# Antibody Fv designs against CutA

The target is cation tolerance protein CutA from Endozoicomonas: MKNSTEFCMVQTTCPNQQEADAHARAIIKKRLGACVQSSPIHSYYMWEGEVQSDSEVLLRIKTTCERYTALEQYLKAEHSYDVPQVIMIPIENGLPEYLDWVREETTLSSQ

The starting Fv, numbered sequentially along each chain, is: VH: QVQLQESGAEVMKPGASVKISCKATGYNLKTYILEWMKQRPGGGLEYIGEIWQLIEFKYYNEKFKGKATFTADTSSNTAYMQLSSLTSEDSAVYYCARPDNNQYYWGQGTTLTVSS VL: DIELTQSPATLSVTPGDSVSLSCRASQSISNFLHWYQQKSHEPPRLLIKYATKSISGIPSRFSGSGSGTDFTLSINSVETEDFGMYFCGQSLSDTKTFGGGTKLEIK

All structures and binding effects described here are predictions, and none is measured.

## Heavy Asn101Ser and light Phe32Tyr

Against the parent sequence, this variant is predicted to be roughly equivalent. In CDR-H3, Asn101 hydrogen-bonds to the target backbone at Ala77, His79 and Tyr81, whereas serine only grazes target Lys76. In CDR-L1, Phe32 rests against target Gln18, Glu19 and Ala22, while tyrosine, with its added hydroxyl, hydrogen-bonds to Glu19 and His23. Light Ser28 and Ser30 also gain hydrogen bonds, so light-chain gains may offset heavy-chain losses. The parent stays.

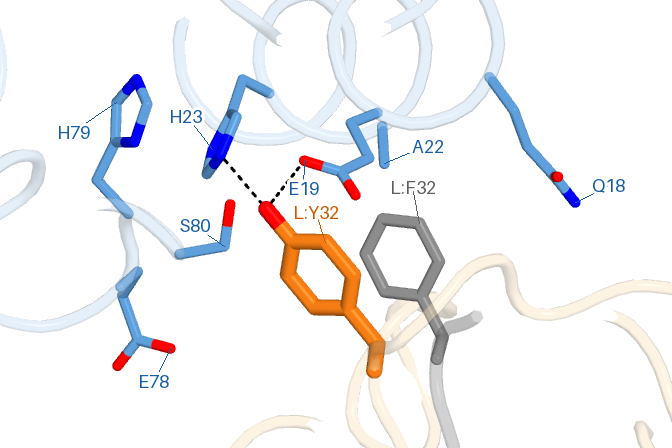
Light Phe32Tyr, old side chain gray and new orange, with target Gln18, Glu19, Ala22 and His23 in blue. These views use one predicted model apiece and draw its polar contacts as dashes; the description keeps to bonds found in a majority of the models.

## Heavy Lys58Pro and light Tyr50Pro

The modelled variant engages the target far less strongly than the parent and finds no reliable placement. Lys58 in CDR-H2 has no lasting target contact, but Tyr50 in CDR-L2 hydrogen-bonds to the backbone of target Glu78 and leans on Ser80. Proline lacks tyrosine's reach and hydroxyl, and could distort either loop.

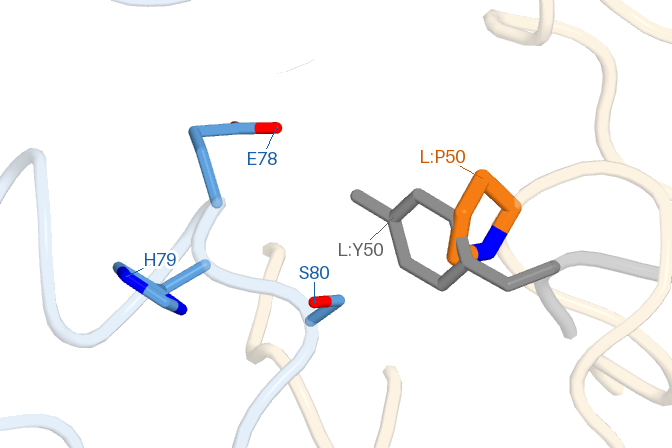
Light Tyr50Pro with target Glu78, His79 and Ser80.

## Heavy Asp100Glu and light Phe32Leu

Taken together, these replacements appear about binding-neutral in the model, and neither is kept. Either acid at CDR-H3 position 100 merely brushes target Ala77. Leucine gives up most of the ring's packing, just reaching target Ala22, which suggests that light 32 need not be aromatic.

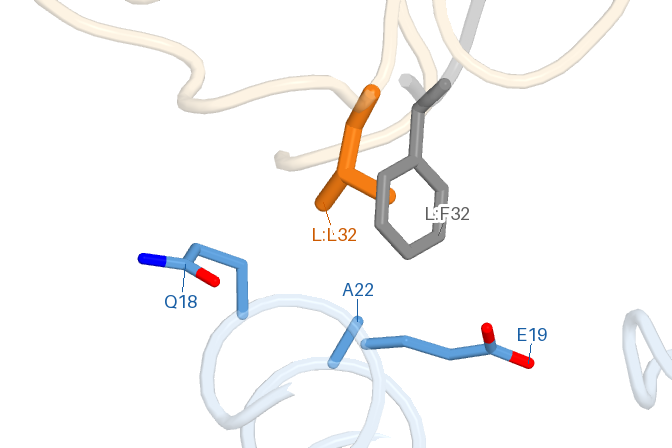
Light Phe32Leu with target Gln18, Glu19 and Ala22.

## Light Phe32Glu and light Asp94Ser

In silico, this pair should lower affinity sharply, and it yields no dependable complex. Glutamate would bring a negative charge near target Glu19, while serine in CDR-L3 cannot reproduce Asp94's salt bridge with target Lys29. Either could explain the loss.

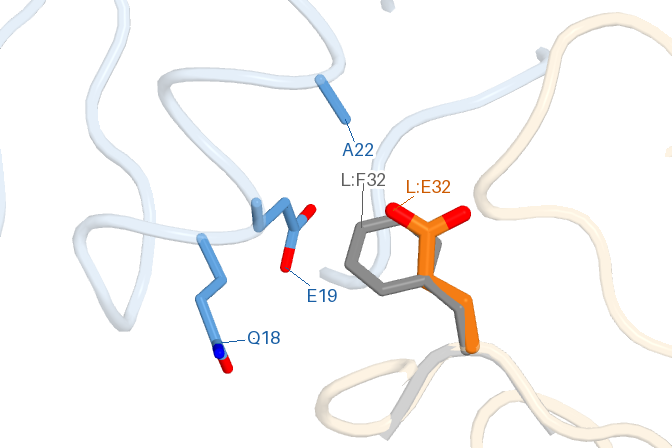
Light Phe32Glu, laid onto the parent's pose, with target Gln18, Glu19 and Ala22.

## Heavy Ile55Asp and heavy Asp100His

The predicted interaction loses a great deal of strength against the parent, leaving the pose uncertain. Ile55 in CDR-H2 nestles against target Lys30, Leu32 and Leu108, a largely nonpolar setting where a carboxylate is probably costly. Asp100 has little contact to lose, though histidine there may also contribute.

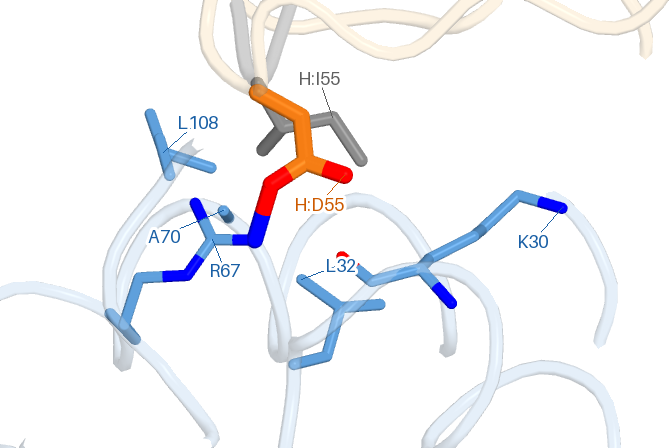
Heavy Ile55Asp with target Lys30, Leu32 and Leu108.

## Heavy Ile55Leu and light Asp94Asn

Compared with the parent, predicted binding is far weaker, with no trustworthy pose. Both replacements look conservative. However, leucine moves the side chain's branch point, perhaps spoiling the fit against target Leu32 and Leu108, and asparagine removes the charge that pairs with target Lys29.

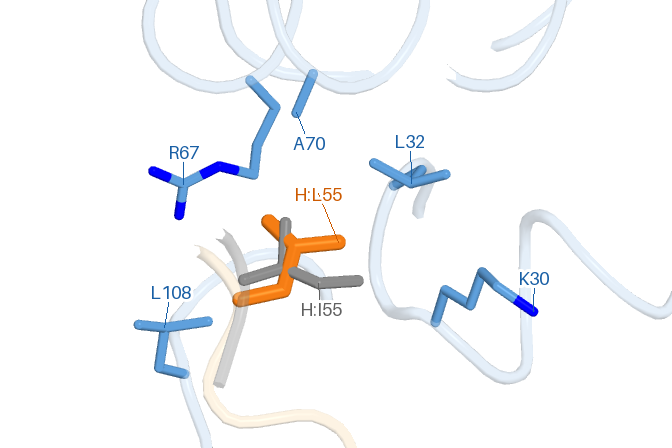
Heavy Ile55Leu with target Lys30, Leu32 and Leu108.

## Heavy Ile55His and light Tyr50Phe

This variant is expected to engage the target less strongly than the parent. His55 trades isoleucine's nonpolar contacts for a hydrogen bond to target Arg67 and packing on Ala70. Phe50 lies against target His79 and Ser80 but has no hydroxyl for the Glu78 backbone. Heavy Asn101 also loses its bond to target Ala77. The new contacts apparently fail to repay these losses.

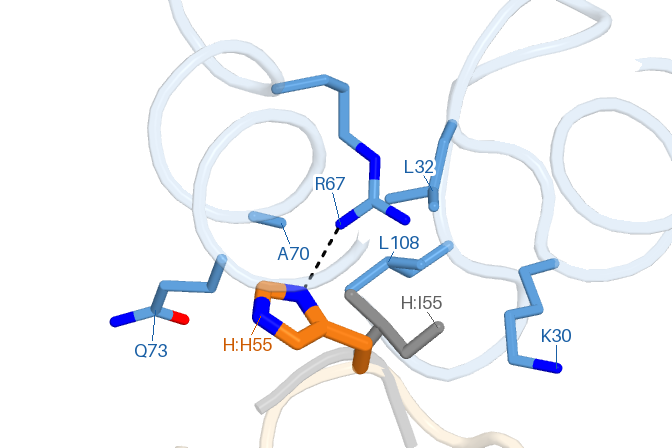
Heavy Ile55His with target Lys30, Leu32, Arg67, Ala70 and Leu108.

## Heavy Trp52Phe and heavy Asn101Arg

Together, these replacements appear to disfavor binding severely, and the model cannot place the Fv with confidence. Trp52 in CDR-H2 spans target Lys30, Leu32, Ala70, Gln73 and Tyr74, a patch that a smaller ring probably underfills. Arginine may be too long to sit against the target backbone as Asn101 does.

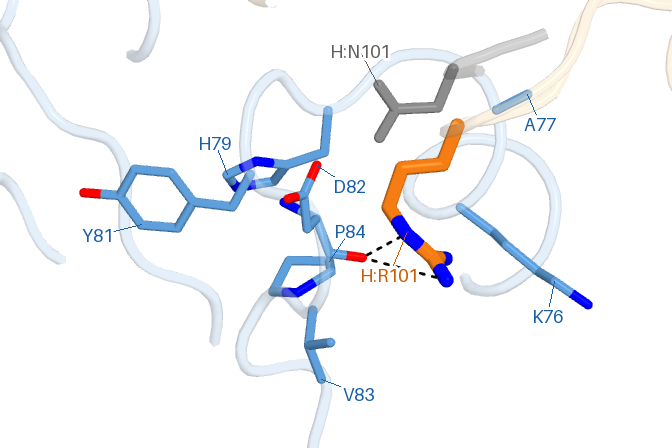
Heavy Asn101Arg with target Lys76, Ala77, His79 and Tyr81.

## Heavy Ile33Asn and heavy Phe57Thr

In silico, this variant should have lower affinity. Ile33 in CDR-H1 lightly touches target Lys30 and Glu78, and Phe57 in CDR-H2 lies against Lys30. Neither polar substitute holds a steady contact. Although heavy Asp100 gains a salt bridge with target Lys76, the result suggests that nonpolar cover around Lys30 matters.

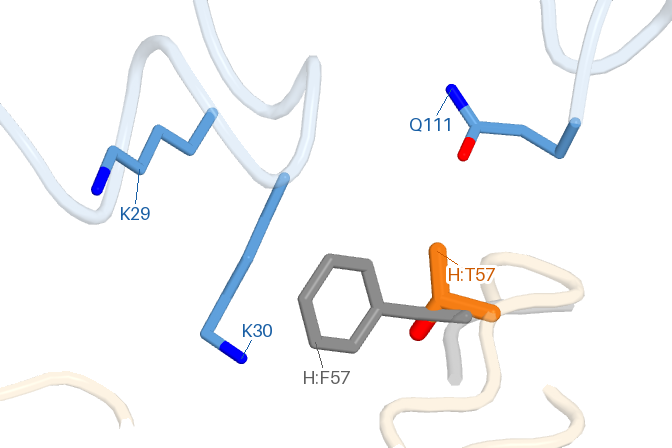
Heavy Phe57Thr with target Lys29, Lys30 and Gln111.

## Heavy Glu50Trp and heavy Lys58His

The modelled interaction loses strength against the parent. In CDR-H2, tryptophan replaces Glu50's salt bridge to target Lys30 with packing alone, and heavy Ile55 loses touch with target Lys30 and Leu32. His58 adds a hydrogen bond to target Gln111, which seems too little to compensate.

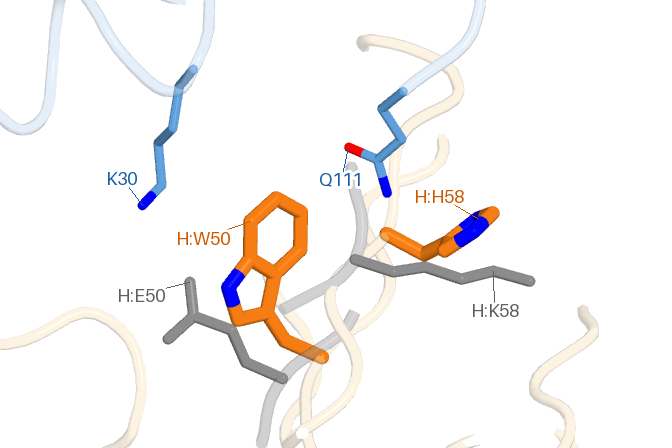
Heavy Glu50Trp and Lys58His with target Lys30 and Gln111.

## Heavy Leu54Gln and heavy Glu56Arg

Against the parent, this variant is predicted to be stronger. In CDR-H2, Leu54 contacts target Ala70, whereas glutamine only skims Leu108. Arg56 keeps glutamate's packing on target Leu108 and extends to the terminal Gln111. Its longer side chain or reversed charge may help, but the contacts do not clearly explain the gain or apportion it. Both replacements enter the parent sequence.

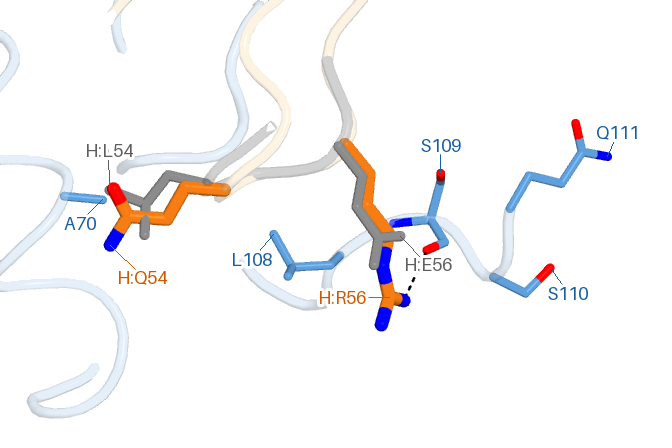
Heavy Glu56Arg and Leu54Gln with target Ala70, Leu108 and Gln111.

## Heavy Trp52Met and light Ser30Ala

The modelled variant engages the target less strongly than the new parent. Methionine retains target Ala70 and Gln73 but loses Lys30, Leu32 and Tyr74, and heavy Glu35 comes close to the like-charged target Glu78. In CDR-L1, alanine meets target Gln18 as serine does. Losing the broad indole is the likelier cause.

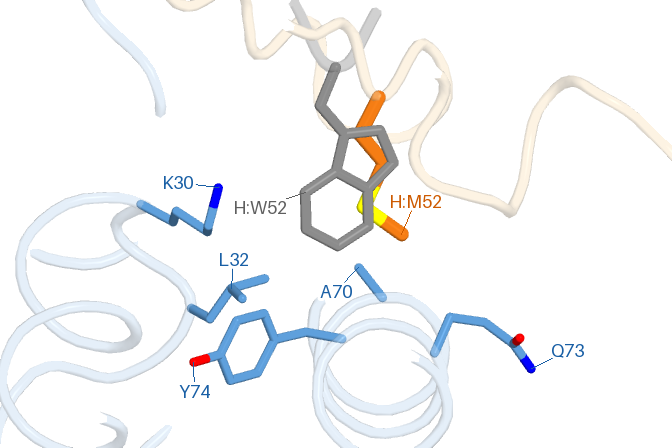
Heavy Trp52Met with target Lys30, Leu32, Ala70, Gln73 and Tyr74.

## Light Ser30Thr and light Tyr50Asn

As a pair, these replacements appear to disfavor binding in the model. Threonine preserves the contact with target Gln18. Asn50 hardly reaches target Ser80, giving up both the bond to the Glu78 backbone and the packing on His79. A short polar group seems a poor substitute for a hydroxyl carried on a ring.

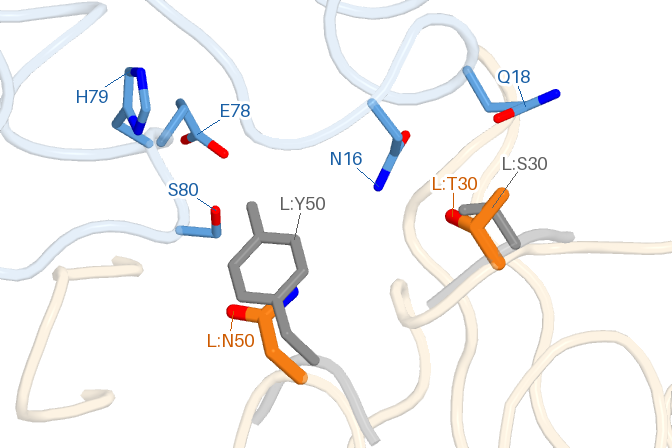
Light Tyr50Asn and Ser30Thr with target Gln18, Glu78, His79 and Ser80.

## Heavy Tyr32Phe and light Ser30Ile

In silico, these replacements should reduce affinity. Both remove a hydroxyl, yet Phe32 in CDR-H1 still meets target Gln73 and Ile30 still meets target Gln18, so the direct contacts explain little. The cost may be indirect: heavy Asn101 exchanges its backbone bonds at target Lys76 and His79 for bonding at Asp82, and heavy Trp52 leaves Gln73.

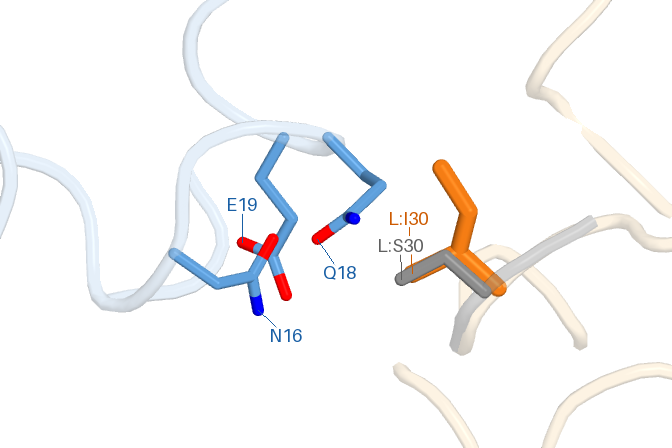
Light Ser30Ile with target Asn16, Gln18 and Glu19.

## Heavy Ile55Val and light Phe32Met

The predicted interaction gains strength over the parent. Valine keeps isoleucine's beta-branch but is shorter, only lightly touching target Lys30, Leu32, Arg67, Ala70 and Leu108. Flexible methionine preserves phenylalanine's packing on target Glu19 and Ala22. No added packing accounts for the gain, and heavy Trp52 even loses target Gln73, so an easier fit is only a guess. Both replacements are kept.

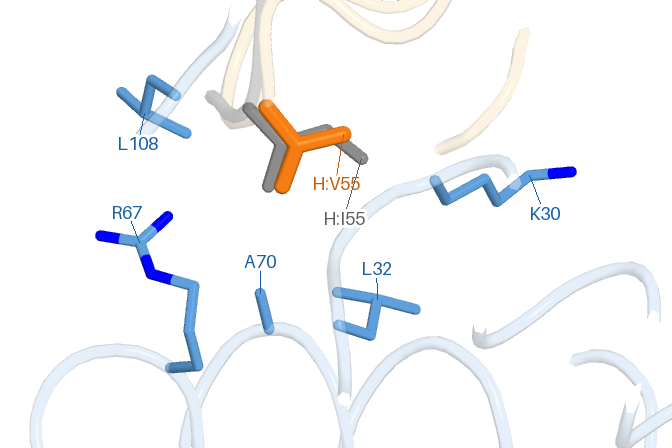
Heavy Ile55Val with target Lys30, Leu32, Arg67, Ala70 and Leu108.

## The resulting design

The best design carries heavy Leu54Gln, Ile55Val and Glu56Arg with light Phe32Met. It is predicted to bind far better than the start, with moderate confidence in its interface.

Its sequence is: VH: QVQLQESGAEVMKPGASVKISCKATGYNLKTYILEWMKQRPGGGLEYIGEIWQQVRFKYYNEKFKGKATFTADTSSNTAYMQLSSLTSEDSAVYYCARPDNNQYYWGQGTTLTVSS VL: DIELTQSPATLSVTPGDSVSLSCRASQSISNMLHWYQQKSHEPPRLLIKYATKSISGIPSRFSGSGSGTDFTLSINSVETEDFGMYFCGQSLSDTKTFGGGTKLEIK

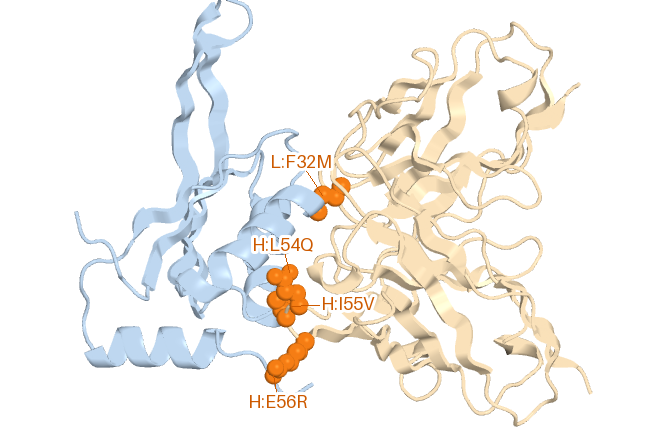
The final complex, target pale blue and binder pale orange, with side chains that differ from the start as orange spheres.

## What the predictions favor against CutA

Because every variant changes two residues, preferences at single positions remain inferences. Around target Lys30, the predictions favor an acid at heavy 50, nonpolar cover from heavy Ile33 and Phe57, and a broad tryptophan at heavy 52 that also reaches target Leu32, Ala70 and Tyr74. Heavy 55 seems to suit a beta-branched, nonpolar residue, alongside the glutamine and arginine pair at heavy 54 and 56 near target Leu108.

The exposed target backbone from Lys76 to Tyr81 appears to want well-placed hydrogen-bond donors, supplied by heavy Asn101 and light Tyr50. Target Lys29 favors an acid at light 94. Light 32 accepts several uncharged side chains against target Glu19 and Ala22, with methionine in the best design, while serine remains the preference at light 30.

The predictions argue against shrinking heavy Trp52, replacing light Tyr50, neutralizing the partners of target Lys29 and Lys30, placing an acid at heavy 55 or light 32, and introducing proline into the contacting loops.